# Side-chain replacements in a minibinder for a Lactococcus DUF5659 protein

The starting design was an 89-residue minibinder that met its target, a DUF5659 domain-containing protein from Lactococcus, with a helix, a strand edge and nearby loops.

Target sequence: MENLKDKMYFCYSNKQKDFLNQKGIASLFSARHAKTNKLFYVFYQSEELGQALTEFTEKKAEFFKNN

Starting binder sequence: QLTIRFTVRTEDPVEVAIRLLVRGIRLFIRLVRRLRGEEEEEEEEEQDNLYVEMEDDNTLIVTPPEGGITLTIILTVTGNTVTITLTIN

Backbone model:
């Protein structure tokens, strides 16, 4: 049995959201967290999403390394 | 309180259930706004100014921006069977 939590990725970074959109991965919906009032985007936790997130982390690390 | 149970024939019944949930949430918000006499704008709903949090691994709590009504959604998936329980408070 799979949980709802396991299939939803909560993205609070507009930069990461924009990167995912450029990869052709659209969010399911956006909302604000009830306790923090912060805007977030929910993505379906697919294998494609996982690969894109890893790439984002690697590119972020390279950027800071070179600056 | 409403419980909906159905079986899907896809490789990923959780994805189907989540996508249906997203559409249901948006329709619920539009209905609330119509009952309050507000104008409807589909492009405004892309940013969805609603409040969401997870109470547990399978439970979402949805509150429209004007407040007053809270929708609790419990979503469980066993095999290809999806169970959705809706509670309005």
């Amino acid at each position: 049995m799979e949980n709802l939590k396991d299939k939803m990725y909560f993205c609070y970074s507009n930069k990461q959201k924009d990167f995912l959109n450029q990869k052709g991965i659209a969010s399911l919906f956006s909302a604000r967290h009830a306790k923090t009032n912060k805007l977030f985007y929910v993505f379906y936790q697919s294998e494609e999403l996982g690969q894109a997130l890893t790439e984002f982390t690697e590119k972020k690390a390279e950027f800071f390394k070179n600056n | 309180q409403l419980t909906i149970r159905f079986t899907v024939r896809t490789e990923d019944p959780v994805e189907v259930a989540i996508r249906l949930l997203v559409r249901g949430i948006r329709l619920f918000i539009r209905l609330v706004r119509r009952l309050r006499g507000e104008e409807e704008e589909e492009e405004e709903e892309e940013q969805d100014n609603l409040y969401v949090e997870m109470e547990d691994d399978n439970t979402l709590i949805v509150t429209p921006p004007e407040g007053g009504i809270t929708l609790t959604i419990i979503l469980t998936v066993t095999g290809n069977t999806v169970t959705i329980t809706l509670t309005i408070n």

All structures here were modeled, so every effect on binding should be read as a prediction and not a measurement.

The binder's first helix lay across target L4, K7, L28, F29 and Y44. Its second strand and the preceding loop formed backbone hydrogen bonds with target R32, while the following loop held target N3, L4 and K5. Each design below changed the binder and was compared with the best design so far.

## V to L at position 14, E to K at position 53

Binder V14, in the first helix, packed against target K7, and E53, in the second strand, against target A34 and K35. The predicted binding call for these replacements was no change, so the starting design stayed. The longer leucine also reached target E2, while the lysine only grazed A34. A small gain and a small loss may have canceled.

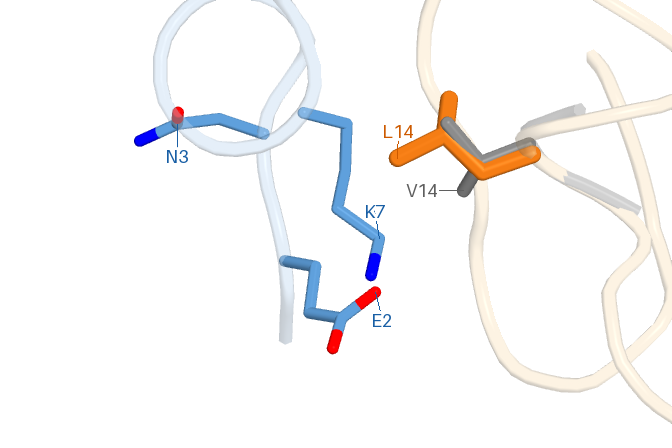
V to L at position 14 near target E2, N3 and K7, with the old side chain gray, the new one orange and target residues blue. In every panel, a dashed line is a polar contact in that particular model; the text goes by what most predictions agree on, which may be fewer bonds.

## E to I at position 15, N to W at position 58

Binder E15, in the first helix, rested on target Y44, and loop residue N58 hydrogen-bonded to the backbone of target L4. In the model, these replacements disfavored binding and were dropped. No reliable bound arrangement emerged. Tryptophan may have been a poor substitute for the small amide, though the two effects could not be separated.

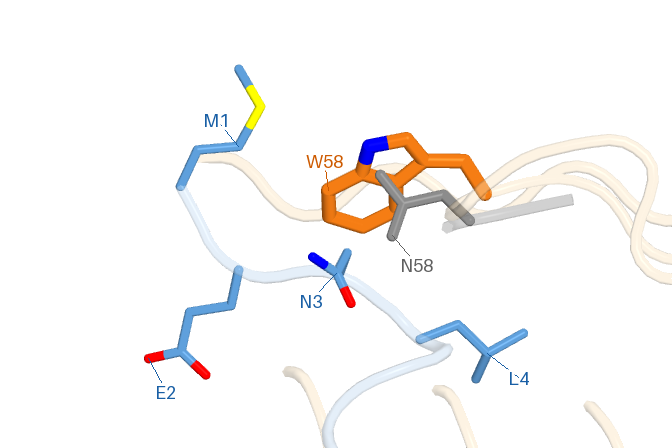
N to W at position 58 beside target M1, E2, N3 and L4.

## D to V at position 12, I to T at position 18

Binder D12, in a loop, hydrogen-bonded to target Y44, and helical I18 packed among target L4, K7 and Y44. Our calculations indicated that the pair disfavored complex formation, and it was discarded. The binder's placement became uncertain. Valine cannot make that side-chain bond, and threonine offers less nonpolar surface, so either could have contributed.

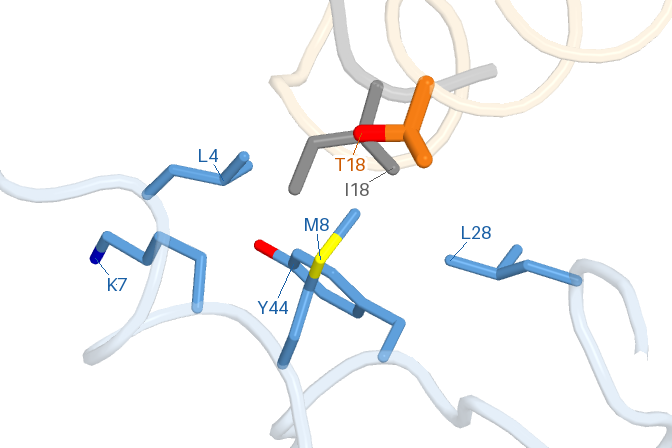
I to T at position 18 among target L4, K7, M8, L28 and Y44.

## I to L at position 18, L to M at position 75

Binder I18 and L75, the latter in the fourth strand, both touched target L4. The computed binding call was no change, and neither replacement was kept. Leucine added target M8 and L28 to the contacts at 18, and methionine still met L4. Both sites apparently accepted another sizable hydrophobic residue.

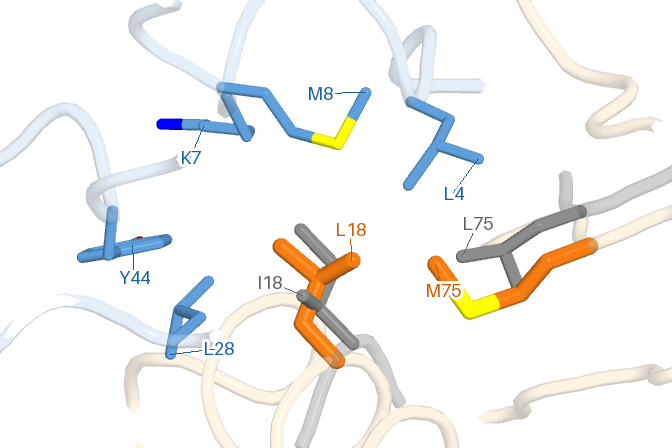
I to L at position 18 and L to M at position 75, with target L4, K7, M8, L28 and Y44.

## E to W at position 15, L to I at position 75

Binder E15 lay against target Y44, and L75 against target L4. These replacements had a neutral predicted influence on binding and were set aside. Tryptophan spanned target L28 and Y44, and isoleucine retained L4. Binder V77 gained backbone bonding to target E2, but binder M54 and L60 left L4, perhaps offsetting the gains.

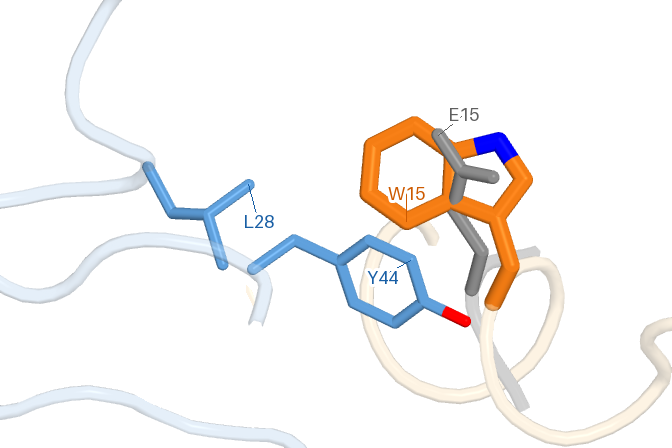
E to W at position 15 beside target L28 and Y44.

## I to V at position 18, R to I at position 26, V to I at position 52

In the binder's first helix, I18 contacted target L4, K7 and Y44, while R26 brushed target L28. Strand residue V52 packed on target A31 and F40 and paired with the R32 backbone. Calculations indicated that the combination disfavored complex formation, and it was rejected. No dependable pose was found. Underfilling at 18 or crowding at 52 was plausible but unproven.

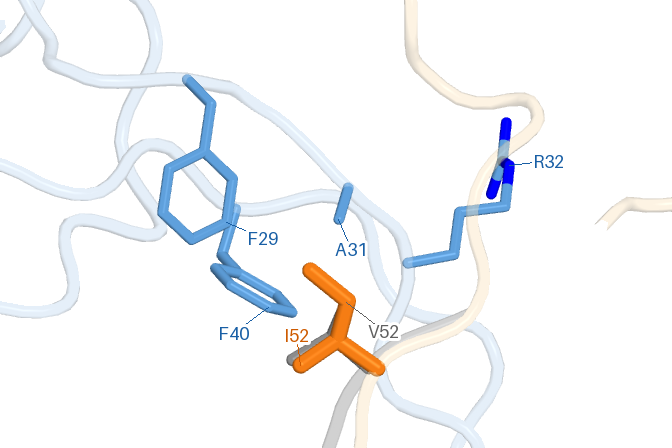
V to I at position 52 among target F29, A31, R32 and F40.

## E to L at position 46, V to H at position 77

Binder E46, in the second helix, hydrogen-bonded through its backbone to target S30, and V77, in the fourth strand, skimmed target E2. The predicted binding call was no change, leaving the starting design in place. Leucine packed on target F29, and histidine met target M1 and bonded to its backbone. However, binder D12 and E15 lost target Y44, suggesting a trade of contacts.

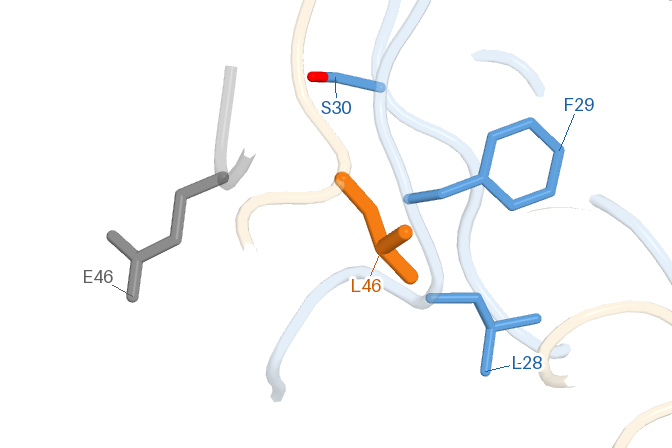
E to L at position 46 near target L28, F29 and S30.

## M to E at position 54, N to I at position 58, V to F at position 77

Binder M54, in the second strand, packed against target L4, K5 and F10. N58 bonded to the target L4 backbone, and V77 hardly reached target E2. These replacements were predicted to disfavor binding and were abandoned. The model could not place the binder confidently. Possible causes included a charge against hydrophobic residues at 54 and the missing amide at 58.

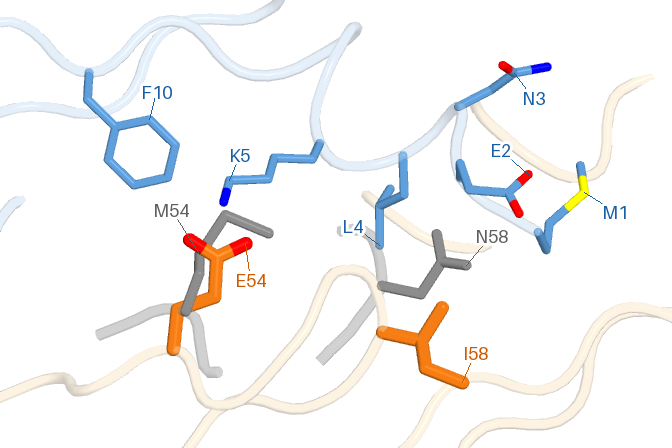
M to E at position 54 and N to I at position 58, with target M1, E2, N3, L4, K5 and F10.

## E to K at position 15, E to Q at position 46

Binder E15 touched target Y44, and the E46 backbone bonded to target S30. Our calculations indicated that the pair was neutral toward complex formation, so it was not retained. Lysine still packed on Y44, suggesting that charge mattered little there. Glutamine made no lasting contact, but binder D48 picked up a bond to S30.

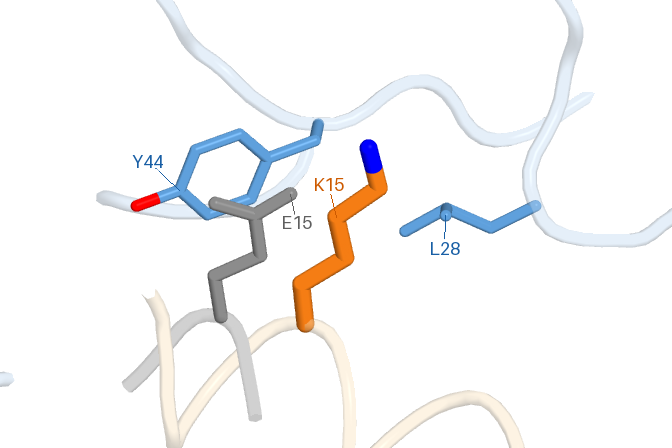
E to K at position 15 beside target L28 and Y44.

## Y to S at position 51, D to E at position 57

Binder Y51, in the second strand, packed on target R32 and A34. Loop residue D57 hydrogen-bonded to target N3, formed a salt bridge with K5, and paired with the backbone of L4 and K5. The computed binding call was a loss, and the design was dropped. No trustworthy pose remained. Serine removed a broad ring, while glutamate, despite keeping the charge, may have been too long for the loop.

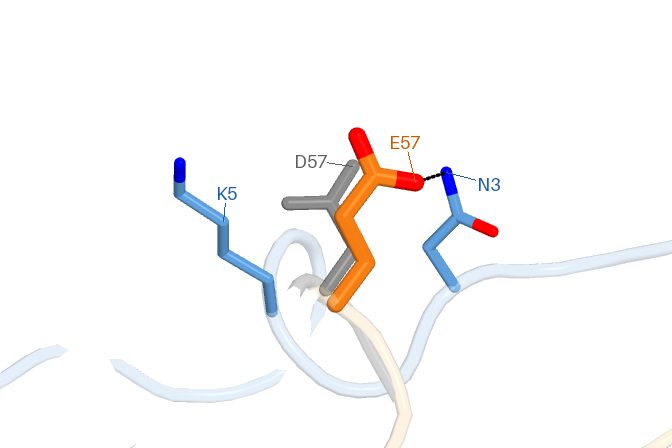
D to E at position 57 beside target N3 and K5.

## D to R at position 48, L to Y at position 50, I to T at position 74

Binder D48, in the second helix, lightly touched target F29, S30 and A31. Loop residue L50 packed on A31 and paired with the target R32 backbone, while I74, in the fourth strand, had no stable target contact. Together the replacements favored binding in the model, and this became the best design so far.

Arginine lay against target S30 and L39, tyrosine kept the backbone pairing, and threonine stayed off the interface. Binder I25 and V52 gained target F29, and binder Y51 bonded to target N37. Arginine's reach may have helped, although no replacement was tested alone.

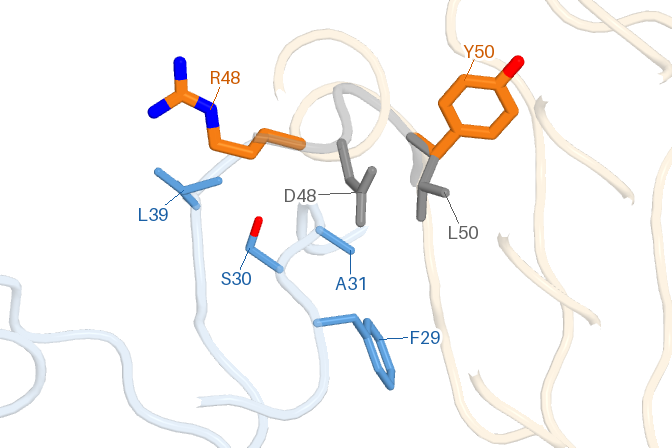
D to R at position 48 and L to Y at position 50, with target F29, S30, A31 and L39.

## V to A at position 14, R to T at position 26

Binder V14 now packed on target E2 and K7, and R26 bonded to the target L28 backbone. Calculations indicated that these replacements strongly favored complex formation, and both were carried forward. Alanine met target M1 and K7, and binder V77 also gained M1. Threonine made no persistent contact, and binder D12 and E15 lost their hold on target Y44. The small alanine may have let the target's N-terminus settle against the helix.

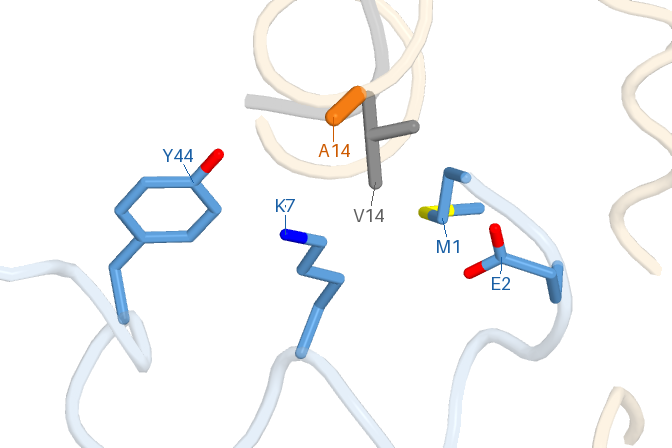
V to A at position 14 near target M1, E2, K7 and Y44.

## T to I at position 3, I to L at position 18

Binder T3, in the first strand, had no regular target contact, while I18 packed on target L28 and Y44. The predicted binding call was no change, and neither replacement was adopted. Position 3 remained off the interface, and leucine added target L4 and M8. Again, extra contacts at 18 brought no evident advantage.

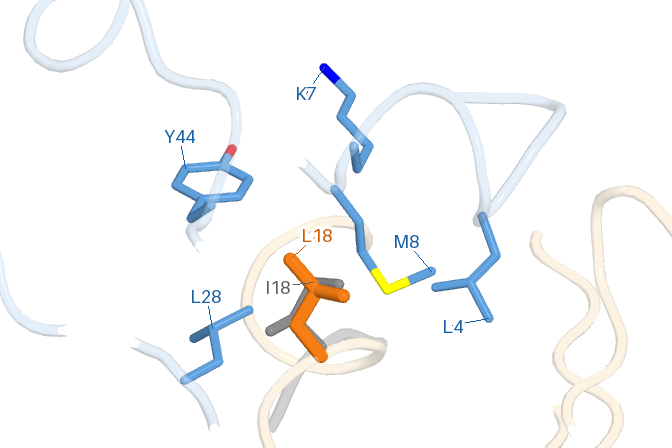
I to L at position 18 among target L4, K7, M8, L28 and Y44.

## D to M at position 57, N to M at position 58

Binder D57 packed on target N3 and K5 and paired with the backbone of L4 and K5, while N58 bonded to the L4 backbone. The replacements strongly disfavored binding in the model and were discarded. Position 57 lost steady contact, and methionine 58 merely packed on L4. Hydrophobic packing apparently could not replace this loop's hydrogen bonds.

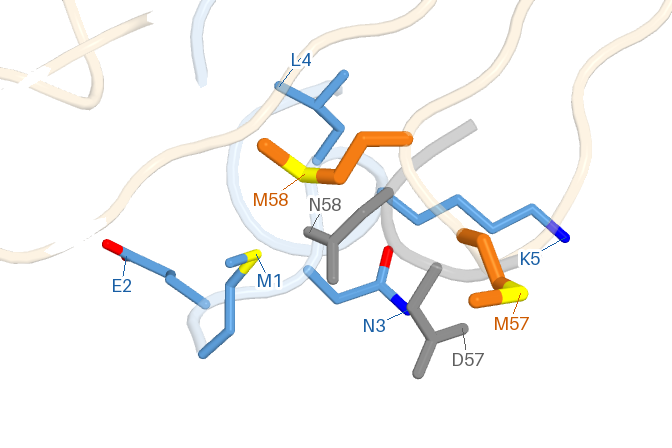
D to M at position 57 and N to M at position 58, with target M1, E2, N3, L4 and K5.

## I to S at position 25, N to M at position 58

Binder I25, in the first helix, packed on target F29, and N58 held the target L4 backbone. Our calculations indicated that the pair strongly disfavored complex formation, and it was rejected. The bound geometry was unresolved. Serine offers little surface to an aromatic ring and methionine lacks the amide, so both may have hurt.

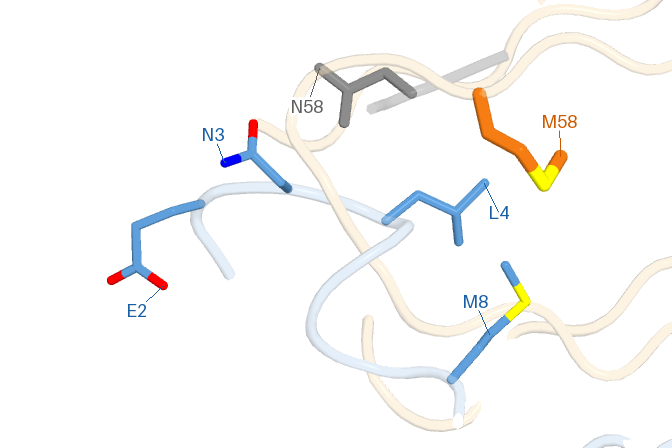
N to M at position 58, laid onto the earlier design's pose, with target E2, N3, L4 and M8.

## T to R at position 26, L to I at position 75

Binder T26 had no consistent target contact, and L75 packed on target L4. The computed binding call was a gain, making this the best design so far. The restored arginine only brushed target L28, and isoleucine kept L4. Binder I18 regained target K7, while binder L60 lost its packing on L4.

These contacts did not clearly explain the gain, and isoleucine 75 had earlier appeared in a neutral design. Since threonine 26 proved dispensable, alanine 14 probably drove the previous improvement.

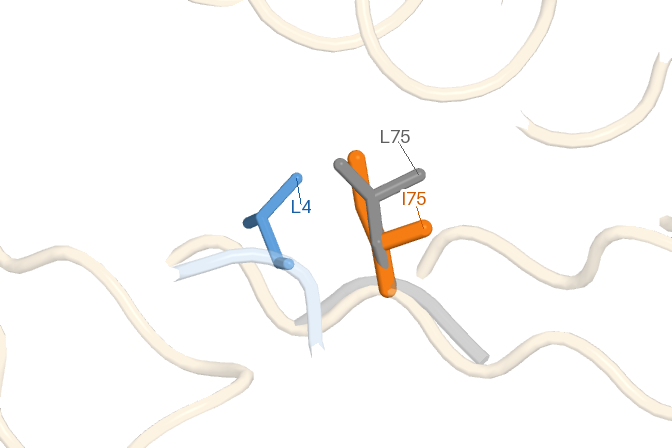
L to I at position 75 beside target L4.

## A to V at position 14, R to L at position 36, Q to E at position 47

Binder A14 packed on target M1 and K7. R36, in the first helix, made no steady contact, and Q47, in the second, grazed target F29 and S30. These replacements were predicted to disfavor binding strongly and were dropped. Valine kept K7 but lost M1, as did binder A17. Leucine stayed off the interface, and glutamate only skimmed target R32. This fitted a preference for alanine at 14, without isolating it.

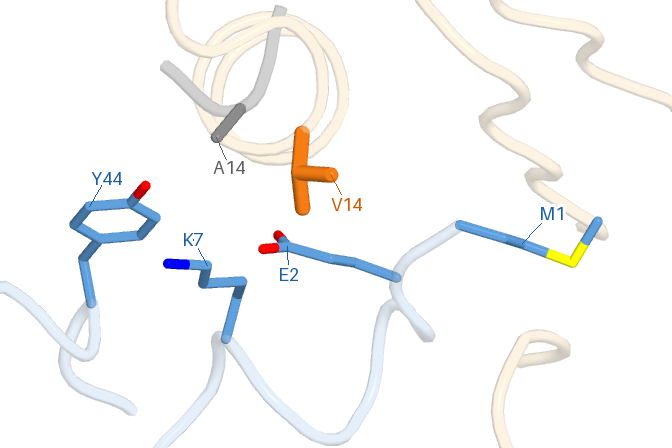
A to V at position 14 near target M1, E2, K7 and Y44.

## L to I at position 21, Y to V at position 51, L to F at position 60

Binder L21, in the first helix, packed on target L4. Y51 lay on target R32 and A34 and bonded to N37, while L60, in the third strand, lightly touched target L4, M8 and F29. Calculations indicated that the combination strongly disfavored complex formation, and it was not kept. Isoleucine hardly reached L4, valine retained only A34, and phenylalanine packed on M8. Looser contact at 21 and 51 probably outweighed that addition.

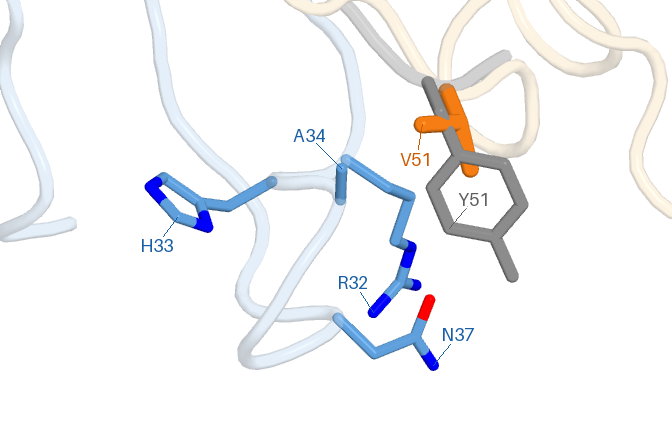
Y to V at position 51 near target R32, H33, A34 and N37.

## E to L at position 15, Y to F at position 51

Binder E15 now only grazed target Y44, while Y51 contacted target R32, A34 and N37. The predicted binding call was a large loss, and the design was discarded. Leucine packed on Y44. Phenylalanine kept R32 and A34 but, lacking a hydroxyl, lost the N37 bond. That bond may have mattered, though binder A17 also lost target M1 and binder I75 lost target L4.

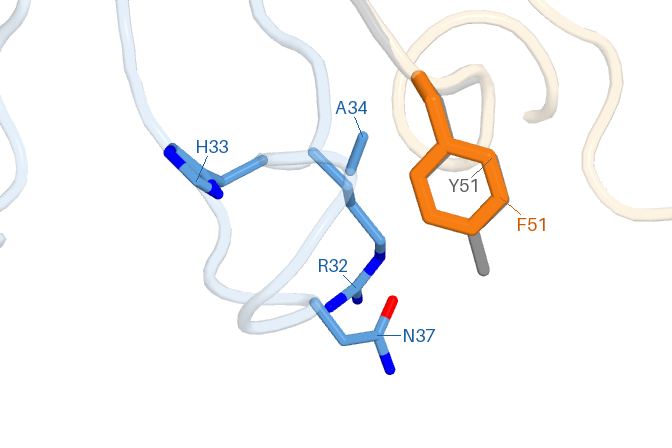
Y to F at position 51 near target R32, H33, A34 and N37.

## The final design and what the target wants

The best design overall carried A14, R48, Y50, T74 and I75 in place of the starting residues. It had a confidently modeled interface and was predicted to bind far better than the start.

Final binder sequence: QLTIRFTVRTEDPAEVAIRLLVRGIRLFIRLVRRLRGEEEEEEEEEQRNYYVEMEDDNTLIVTPPEGGITLTITITVTGNTVTITLTIN

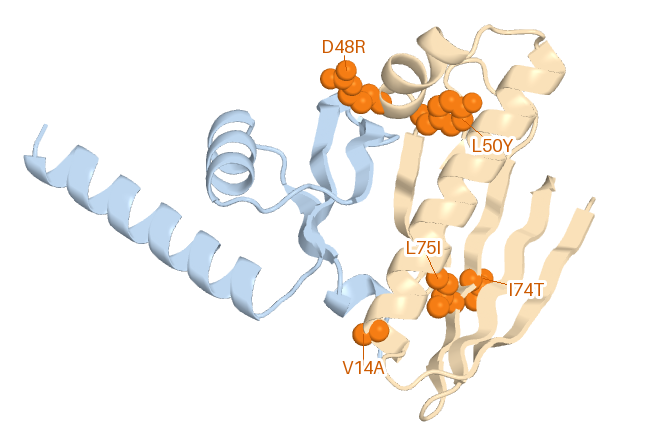
The whole final complex, with the target pale blue, the binder pale orange and side chains that differ from the start as orange spheres.

The predictions favor a hydrophobic helix face, with small alanines at binder positions 14 and 17 against target M1 and larger aliphatic residues at 18, 21, 22 and 25 against target L4, L28, F29 and Y44. Binder I75 and V77 add packing on target L4 and M1.

Along the strand edge, they favor backbone pairing from binder positions 50 and 52 to target R32, arginine at 48 near target L39, and tyrosine at 51 to reach target N37. Nonpolar V52 and M54 cover target F40 and F10, and the short, polar D57 and N58 hold the target's N3 to K5 segment.

The modeled results argue against shrinking binder positions 18 or 25, returning to valine at 14, putting a charge at 54, or replacing Y51, D57 or N58. Since the replacements always came in groups, these cautions remain inferences, and added contacts alone were no guarantee of better predicted binding.